The target is Csm2, a CRISPR system Cms protein from Desulfovibrionaceae, and the binder is a 117-residue nanobody. The site is a mostly helical surface with a short adjoining loop.

Target sequence: MIRYYTDKGTIDPELVDGQALKVARQLVVRYNDRIDQRNSIKSSQLRKFYGDVKSLELTWSNQQKSDAAFLGILPQIKMLKAKVAYAKGRGVVTHYFAQWIGDNVDQISKPDDFKAFLLHFEAVVGFCYGEGLKD

Starting nanobody: QVQLQESGGGLVQAGGSLRLSCKASGISVSRNIMTWYRQAPGKERELVALIISERTIYTVDSVKGRFTISRDNVQNTVYLEMNNLKPEDTAVYYCNADSWEEVRDYWGQGTQVTVSS

Predicted complex (target, then binder):
Amino acid sequence: MIRYYTDKGTIDPELVDGQALKVARQLVVRYNDRIDQRNSIKSSQLRKFYGDVKSLELTWSNQQKSDAAFLGILPQIKMLKAKVAYAKGRGVVTHYFAQWIGDNVDQISKPDDFKAFLLHFEAVVGFCYGEGLKD
Amino acid sequence: QVQLQESGGGLVQAGGSLRLSCKASGISVSRNIMTWYRQAPGKERELVALIISERTIYTVDSVKGRFTISRDNVQNTVYLEMNNLKPEDTAVYYCNADSWEEVRDYWGQGTQVTVSS
């Protein structure tokens, strides 16, 4: 389970480090020191979902990241679960990716949660590329 | 039209330093995953460093501590500071911009870095 906050209520530094690296290694699966293309997330699908999240951040930012604006995008954040479930049903994303998106979306109810998710997802993308995920 | 133009390559002695630049037009470096790749003769192209934001930077282990990626959003330019250069760093260095908005990427033409012993 991804942990957003320390016991003191601050953003857990591991969210963008050890936790993100562990996720990336589950998304970019290796067999005999080579990327297992069949069991790994496609780079195009990773970017597509990351782009969906960044588009929501931009919408929120265009309204000065207000709490009221966050409530306006929260339904679209929750719709990411349906989007990833559809992609999983079509076989274009892995089960792990769909579960990871769902688990994160389930934690998002307030602006700080979405900020934590944005940081986490960005770190995961960086580590996936560092694991050799490209096209 | 999107263009990436690398510069700053050249011939340098081992232990020396170079600074590569990648000037972007038609896209914003702040809204893309910006990556430096390199390709030595007879070898596959390999990732060297990437930047998504100032807080999210990855550098491959073989150049960690020697190479630093950065960007200047006002000049719309990405840099690769290369220090303590070794002959094995000899390669053509390519800039890549990976757009999540268009789900595609763009490549520069490359700049040659040659490190002599």
């Amino acid at each position: 389970m991804i942990r957003y906050y320390t016991d003191k209520g601050t953003i857990d530094p591991e969210l963008v480090d050890g936790q993100a690296l562990k996720v990336a290694r589950q998304l970019v699966v290796r067999y005999n020191d080579r990327i297992d293309q069949r069991n790994s997330i496609k780079s195009s699908q990773l970017r597509k979902f990351y782009g969906d999240v960044k588009s929501l951040e931009l919408t929120w930012s265009n309204q000065q990241k207000s709490d009221a604006a966050f409530l306006g995008i929260l339904p679209q954040i929750k719709m990411l679960k349906a989007k990833v479930a559809y992609a999983k049903g079509r076989g274009v994303v892995t089960h792990y990716f769909a579960q990871w998106i769902g688990d994160n979306v389930d934690q998002i109810s307030k602006p700080d949660d979405f900020k934590a998710f944005l940081l986490h997802f960005e770190a995961v993308v960086g580590f996936c590329y560092g694991e050799g995920l490209k096209d | 039209q999107v263009q990436l133009q690398e510069s700053g390559g050249g011939l340098v002695q081992a232990g020396g330093s170079l600074r590569l630049s990648c000037k972007a037009s038609g896209i914003s470096v702040s809204r893309n995953i910006m990556t430096w790749y390199r390709q030595a003769p007879g070898k596959e192209r390999e990732l060297v460093a990437l930047i998504i934001s100032e807080r999210t930077i990855y550098t491959v282990d073989s150049v960690k501590g020697r190479f630093t990626i950065s960007r200047d959003n006002v000049q719309n330019t990405v840099y690769l500071e290369m220090n303590n250069l070794k002959p094995e760093d000899t390669a053509v260095y390519y800039c890549n911009a990976d757009s999540w908005e268009e789900v595609r990427d763009y490549w520069g033409q490359g700049t040659q870095v040659t490190v002599s012993s």

The site spans two main stretches of the target, Ser44 to Leu58 and Leu119 to Asp135. Numbering is sequential along each chain and follows no antibody scheme. None of these nanobodies has been made or assayed, so all structures and outcomes are computed. Each mutant is built on and compared with the template, the best design so far.

## Mutant 1

Leu50→Asp + Thr56→Arg, both in CDR2, is predicted to diminish binding sharply. In the template, binder Leu50 rests against target Tyr129, and binder Thr56 hydrogen-bonds to target Glu122. The mutant has no reliable docked structure. Burying a carboxylate against an aromatic ring could be costly, but the two effects cannot be separated.

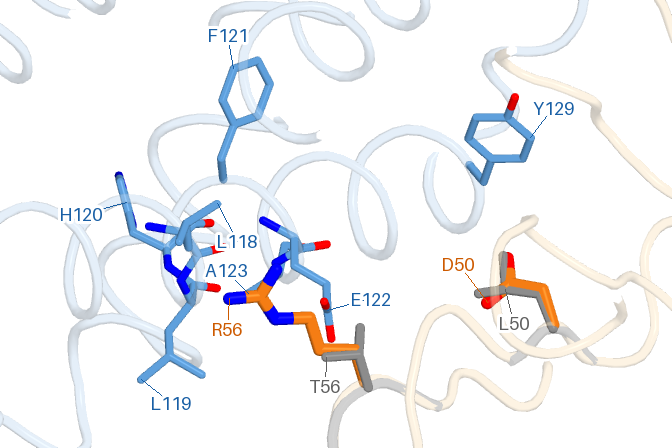
Leu50→Asp + Thr56→Arg overlaid on the template pose near target Glu122 and Tyr129, with old side chains gray, new ones orange and target residues blue. Dashes in these pictures mark polar contacts in a single prediction; the description keeps to bonds found in a majority of the models.

## Mutant 2

Ser53→Asp in CDR2 is computed to be highly unfavorable. The serine donates a hydrogen bond to target Glu122, whereas aspartate would set one negative charge against another. Repulsion plausibly explains why no dependable pose emerges.

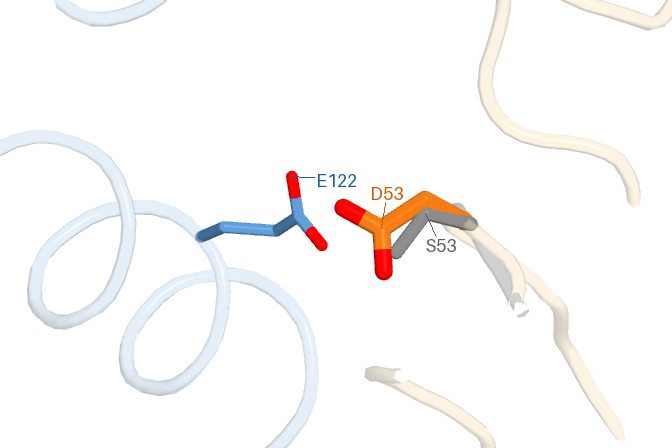
Ser53→Asp overlaid on the template pose beside target Glu122.

## Mutant 3

Ile52→Thr in CDR2 is predicted to strengthen binding. Isoleucine lies against target Glu122 and Val125; threonine gives up Val125 but adds a hydrogen bond to Glu122. The nanobody shifts, so that its Ile33 reaches target Tyr50 and its Ser53 bonds to target Lys54, while its Arg55 and Thr56 lose their polar links to Glu122. A small hydroxyl-bearing residue appears to suit this acidic spot. This mutant becomes the template.

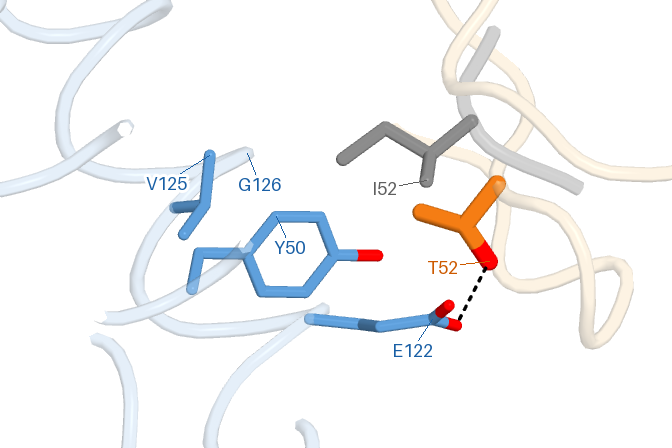
Ile52→Thr with target Tyr50, Glu122, Val125 and Gly126.

## Mutant 4

Tyr58→Ile + Arg104→Gln is superior by the score. At CDR2 position 58, tyrosine contacts target Phe127, while isoleucine covers both Phe127 and Gly126, where the lack of a side chain leaves room for close approach. CDR3 position 104 only grazes target Arg47 before and after. Binder Ile33 also trades target Tyr50 for Glu122, and binder Ser53 adds a backbone hydrogen bond to Glu122. Neither substitution is isolated, and both are carried forward.

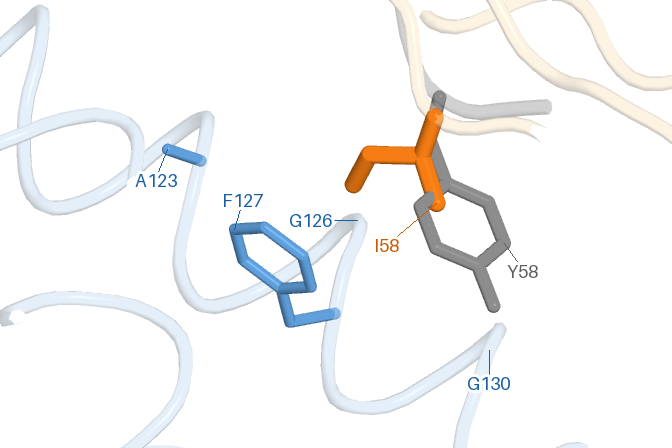
Tyr58→Ile with target Ala123, Gly126, Phe127 and Gly130.

## Mutant 5

Ile33→Leu in CDR1 is predicted to weaken binding. The side chain keeps target Val125 but moves from Glu122 to Tyr129. In CDR3, Asp98 gains a salt bridge to target Lys134, and Asp105 loses one to target Arg47. Since the isomers are similarly hydrophobic, the preference probably reflects shape. The template is unchanged.

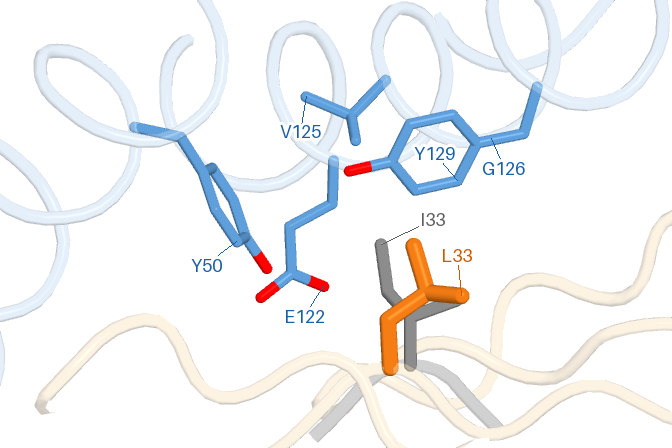
Ile33→Leu with target Glu122, Val125 and Tyr129.

## Mutant 6

Ile33→Leu + Thr52→Phe is predicted to be strongly deleterious. The complex cannot be placed with confidence, so the new contacts are unknown. Leu33 alone incurs a smaller penalty, which suggests that Phe52 adds to it. The ring cannot reproduce threonine's hydrogen bond to target Glu122 and may be too bulky.

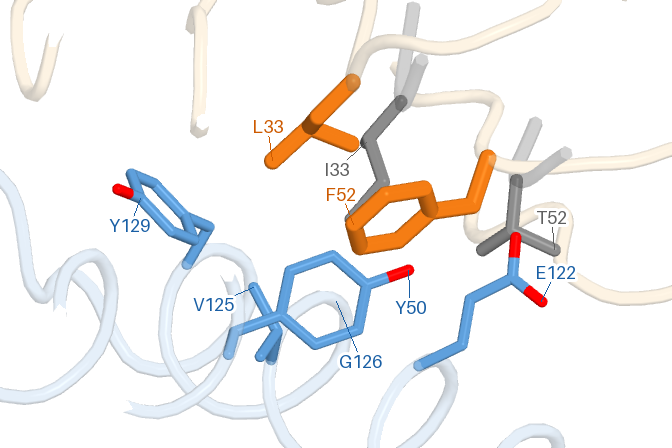
Ile33→Leu + Thr52→Phe with target Tyr50, Glu122, Val125 and Tyr129.

## Mutant 7

Leu50→Ile is inferior by the score. Both binder residues sit against target Gly126, and the contacts do not explain the difference. Leucine stays.

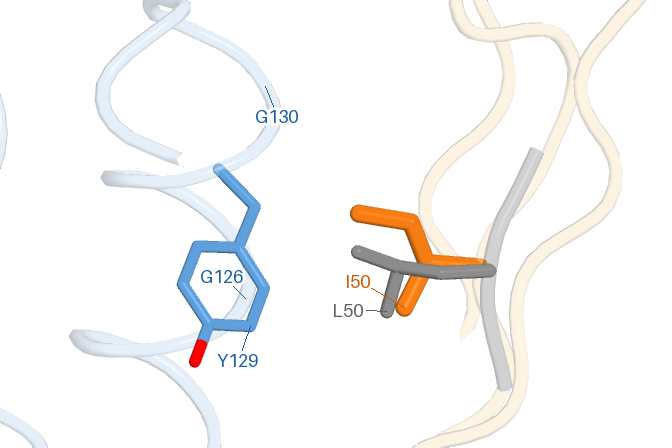
Leu50→Ile with target Gly126, Tyr129 and Gly130.

## Mutant 8

Arg31→Asp + Ile58→Tyr is predicted to weaken binding greatly. In CDR1, Arg31 brushes target Lys54 and Leu58, whereas aspartate makes no consistent contact. The restored tyrosine retains target Phe127 but exchanges Gly126 for Gly130. Binder Gln104 gains a backbone hydrogen bond to target Arg47, and binder Glu54 leaves the like-charged target Glu57, but these evidently do not compensate. Either substitution could be responsible, and neither is kept.

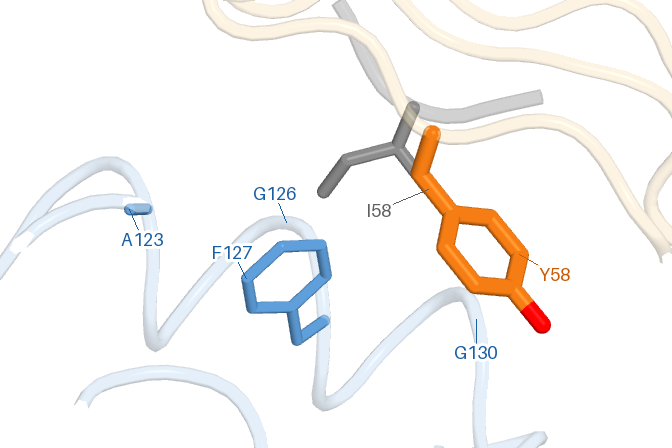
Ile58→Tyr with target Gly126, Phe127 and Gly130.

## Mutant 9

For Trp100→Val in CDR3, the computed effect is very unfavorable. The indole spreads across target Tyr50, Gly51 and Lys54, while valine reaches only Tyr50 and Lys54. A broad ring is likely needed to fill the hollow over the glycine. A new contact between binder Leu50 and target Tyr129 does not offset the loss.

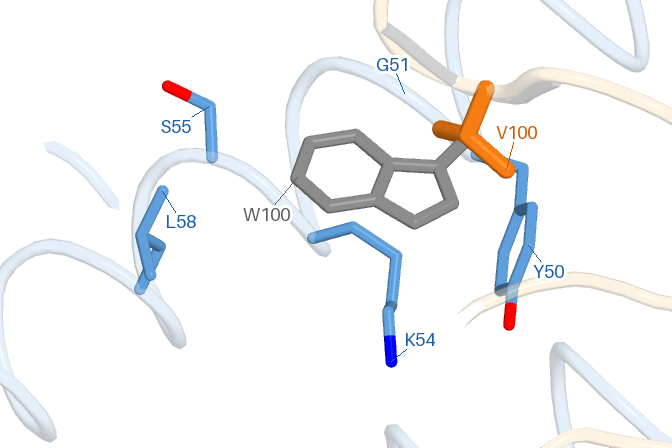
Trp100→Val with target Tyr50, Gly51, Lys54, Ser55 and Leu58.

## Mutant 10

Leu50→Phe + Asp98→Pro is far inferior by the score. No credible pose is obtained. In the template's CDR3, Asp98 forms a salt bridge with target Arg47 and a hydrogen bond with target Tyr129. Proline can supply neither and constrains the backbone, while phenylalanine may crowd target Gly126. Their separate contributions are unknown.

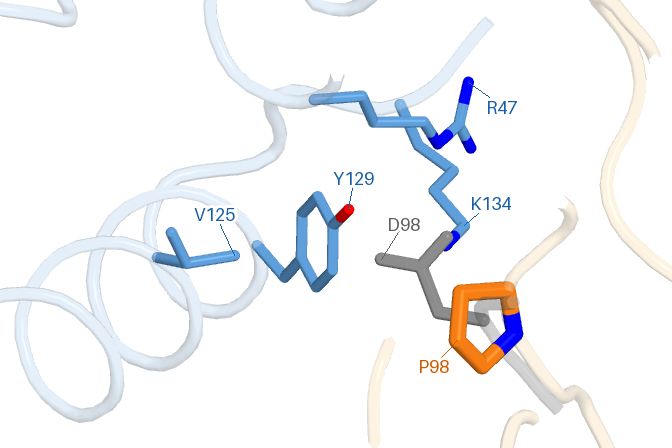
Asp98→Pro overlaid on the template pose near target Arg47, Tyr129 and Lys134.

## Mutant 11

Thr52→Ile + Ile58→Tyr, which restores the starting CDR2, is predicted to diminish binding. Position 52 regains target Val125 but loses its hydrogen bond to Glu122, and position 58 moves from target Gly126 and Phe127 to Gly130. As the pose shifts, binder Arg55 recovers its salt bridge to Glu122, but binder Ile33 leaves Glu122 and Val125. The arrangement with Thr52 and Ile58 remains preferred.

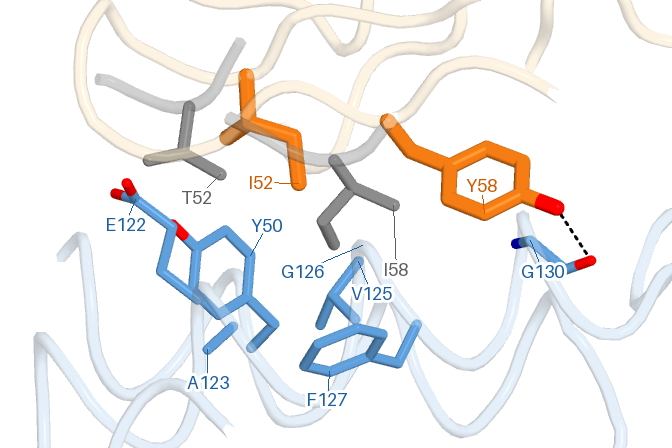
Thr52→Ile + Ile58→Tyr with target Glu122, Val125, Gly126, Phe127 and Gly130.

## Mutant 12

Glu54→Asp in CDR2 is predicted to be severely deleterious. Although close to the like-charged target Glu57, the glutamate leans on target Leu119 and makes a backbone hydrogen bond to target Glu122. With aspartate, the docking becomes uncertain. The charge is conserved, so the shorter chain may pack less well or disturb the loop.

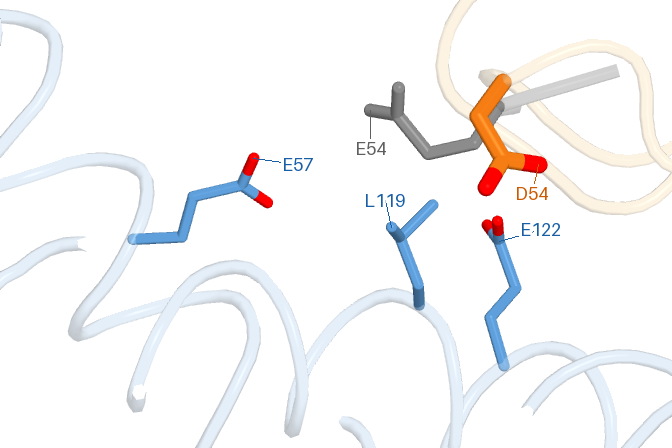
Glu54→Asp overlaid on the template pose near target Glu57, Leu119 and Glu122.

## Mutant 13

Arg31→Glu + Thr52→Val is computed to be unfavorable. Glutamate loses arginine's marginal contacts. Valine resembles threonine in shape and still touches target Glu122, but cannot hydrogen-bond to it. The pose moves, bringing binder Arg55 near the like-charged target Lys54 and taking binder Leu47 off target Tyr129. This fits a role for the Thr52 hydroxyl, although Glu31 may contribute. The template stands.

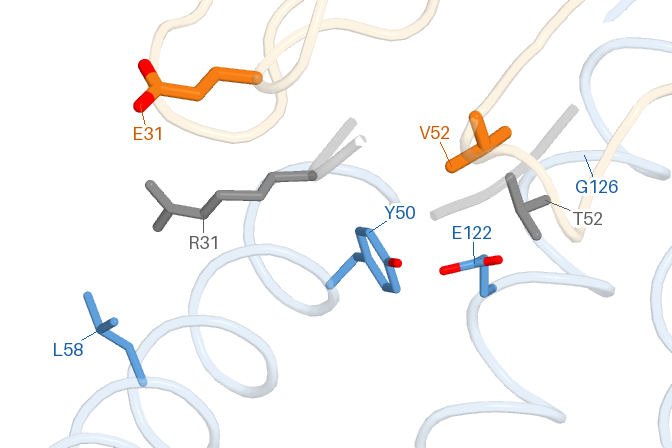
Arg31→Glu + Thr52→Val with target Tyr50, Leu58, Glu122 and Gly126.

## Mutant 14

Ser53→Ile + Asp98→Ile is predicted to weaken binding. Position 53 keeps its backbone bond to target Glu122 but loses side-chain hydrogen bonds to Glu122 and Lys54. Ile98 touches target Arg47 and Tyr129 without the former salt bridge and hydrogen bond. Binder Asn96 and Asp105 also lose their links to target Lys134 and Arg47, respectively. Nonpolar contact seems a poor replacement for these polar pairings, and the pair is dropped.

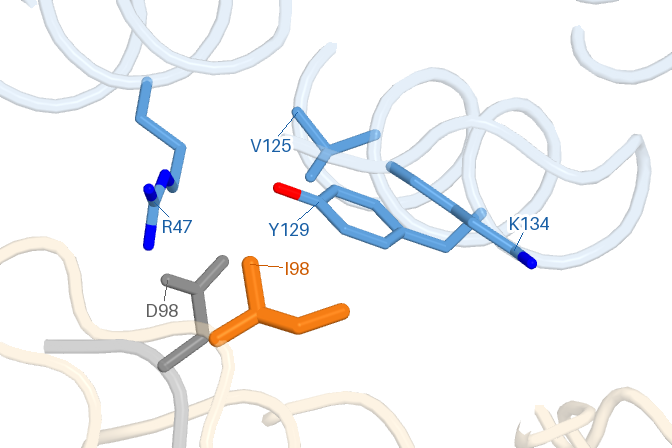
Asp98→Ile with target Arg47, Val125, Tyr129 and Lys134.

## Mutant 15

Val103→Gln + Asp105→Trp, both in CDR3, is predicted to boost binding greatly. Valine simply rests on target Arg47; glutamine keeps that contact and adds hydrogen bonds involving the backbone of target Arg47 and Lys48. Tryptophan gives up aspartate's salt bridges to target Arg47 and Lys134. It instead lies against target Tyr129, Lys134 and Asp135, hydrogen-bonding to Tyr129 and, through its backbone, to Asp135. Binder Leu50 gains Tyr129, while binder Asn96 loses its bond to Lys134. The added packing and hydrogen bonds presumably outweigh the lost ion pairs, though credit cannot be divided. Both substitutions are kept.

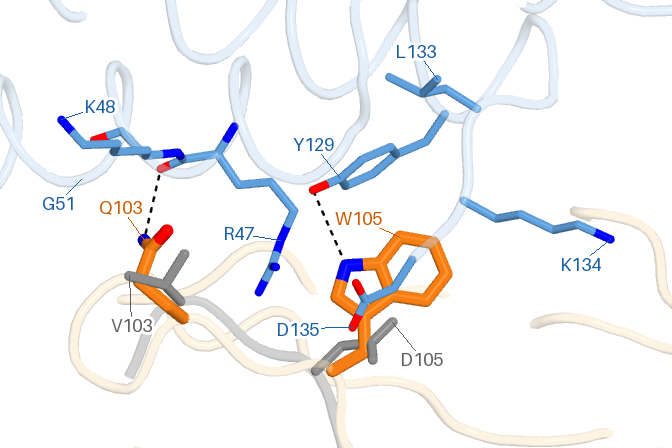
Val103→Gln + Asp105→Trp with target Arg47, Lys48, Tyr129, Lys134 and Asp135.

## Final design and target preferences

Mutant 15 is the best design overall, with a confidently modelled interface and predicted binding far above that of the start. It carries Ile52→Thr + Tyr58→Ile + Val103→Gln + Arg104→Gln + Asp105→Trp.

Final nanobody: QVQLQESGGGLVQAGGSLRLSCKASGISVSRNIMTWYRQAPGKERELVALITSERTIITVDSVKGRFTISRDNVQNTVYLEMNNLKPEDTAVYYCNADSWEEQQWYWGQGTQVTVSS

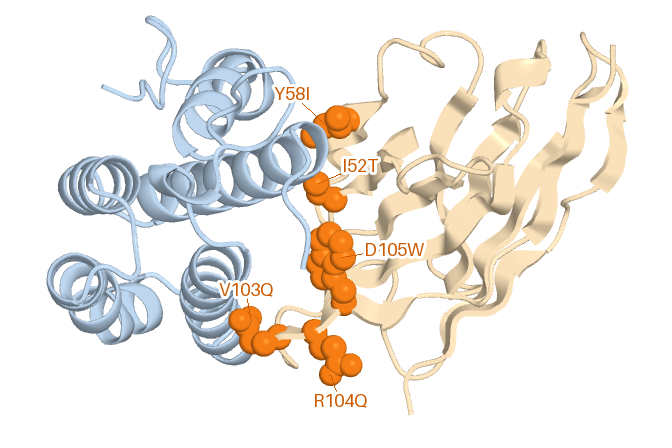
The final complex, with the target pale blue, the binder pale orange and side chains that differ from the start as orange spheres.

The predictions favor small hydrogen-bond donors facing target Glu122, supplied by binder Thr52 and Ser53, with Glu54 reaching target Leu119. Along target Val125, Gly126, Phe127 and Tyr129, they favor aliphatic side chains of particular shapes: binder Ile33, Leu47, Leu50 and Ile58. In CDR3, they favor a broad aromatic at 100 over target Gly51, and an acid at 98 between target Arg47 and Tyr129. They also favor the combination of Gln103, bonding to the target backbone, and Trp105, reaching the target loop at Lys134 and Asp135.

The predictions argue against an acid at binder position 53, shorter side chains at 54 or 100, and leucine–isoleucine swaps at 33 or 50. On evidence mostly from paired substitutions, they also disfavor nonpolar residues at 52, 53 or 98, charge or bulk at 50, tyrosine at 58 and acids at 31.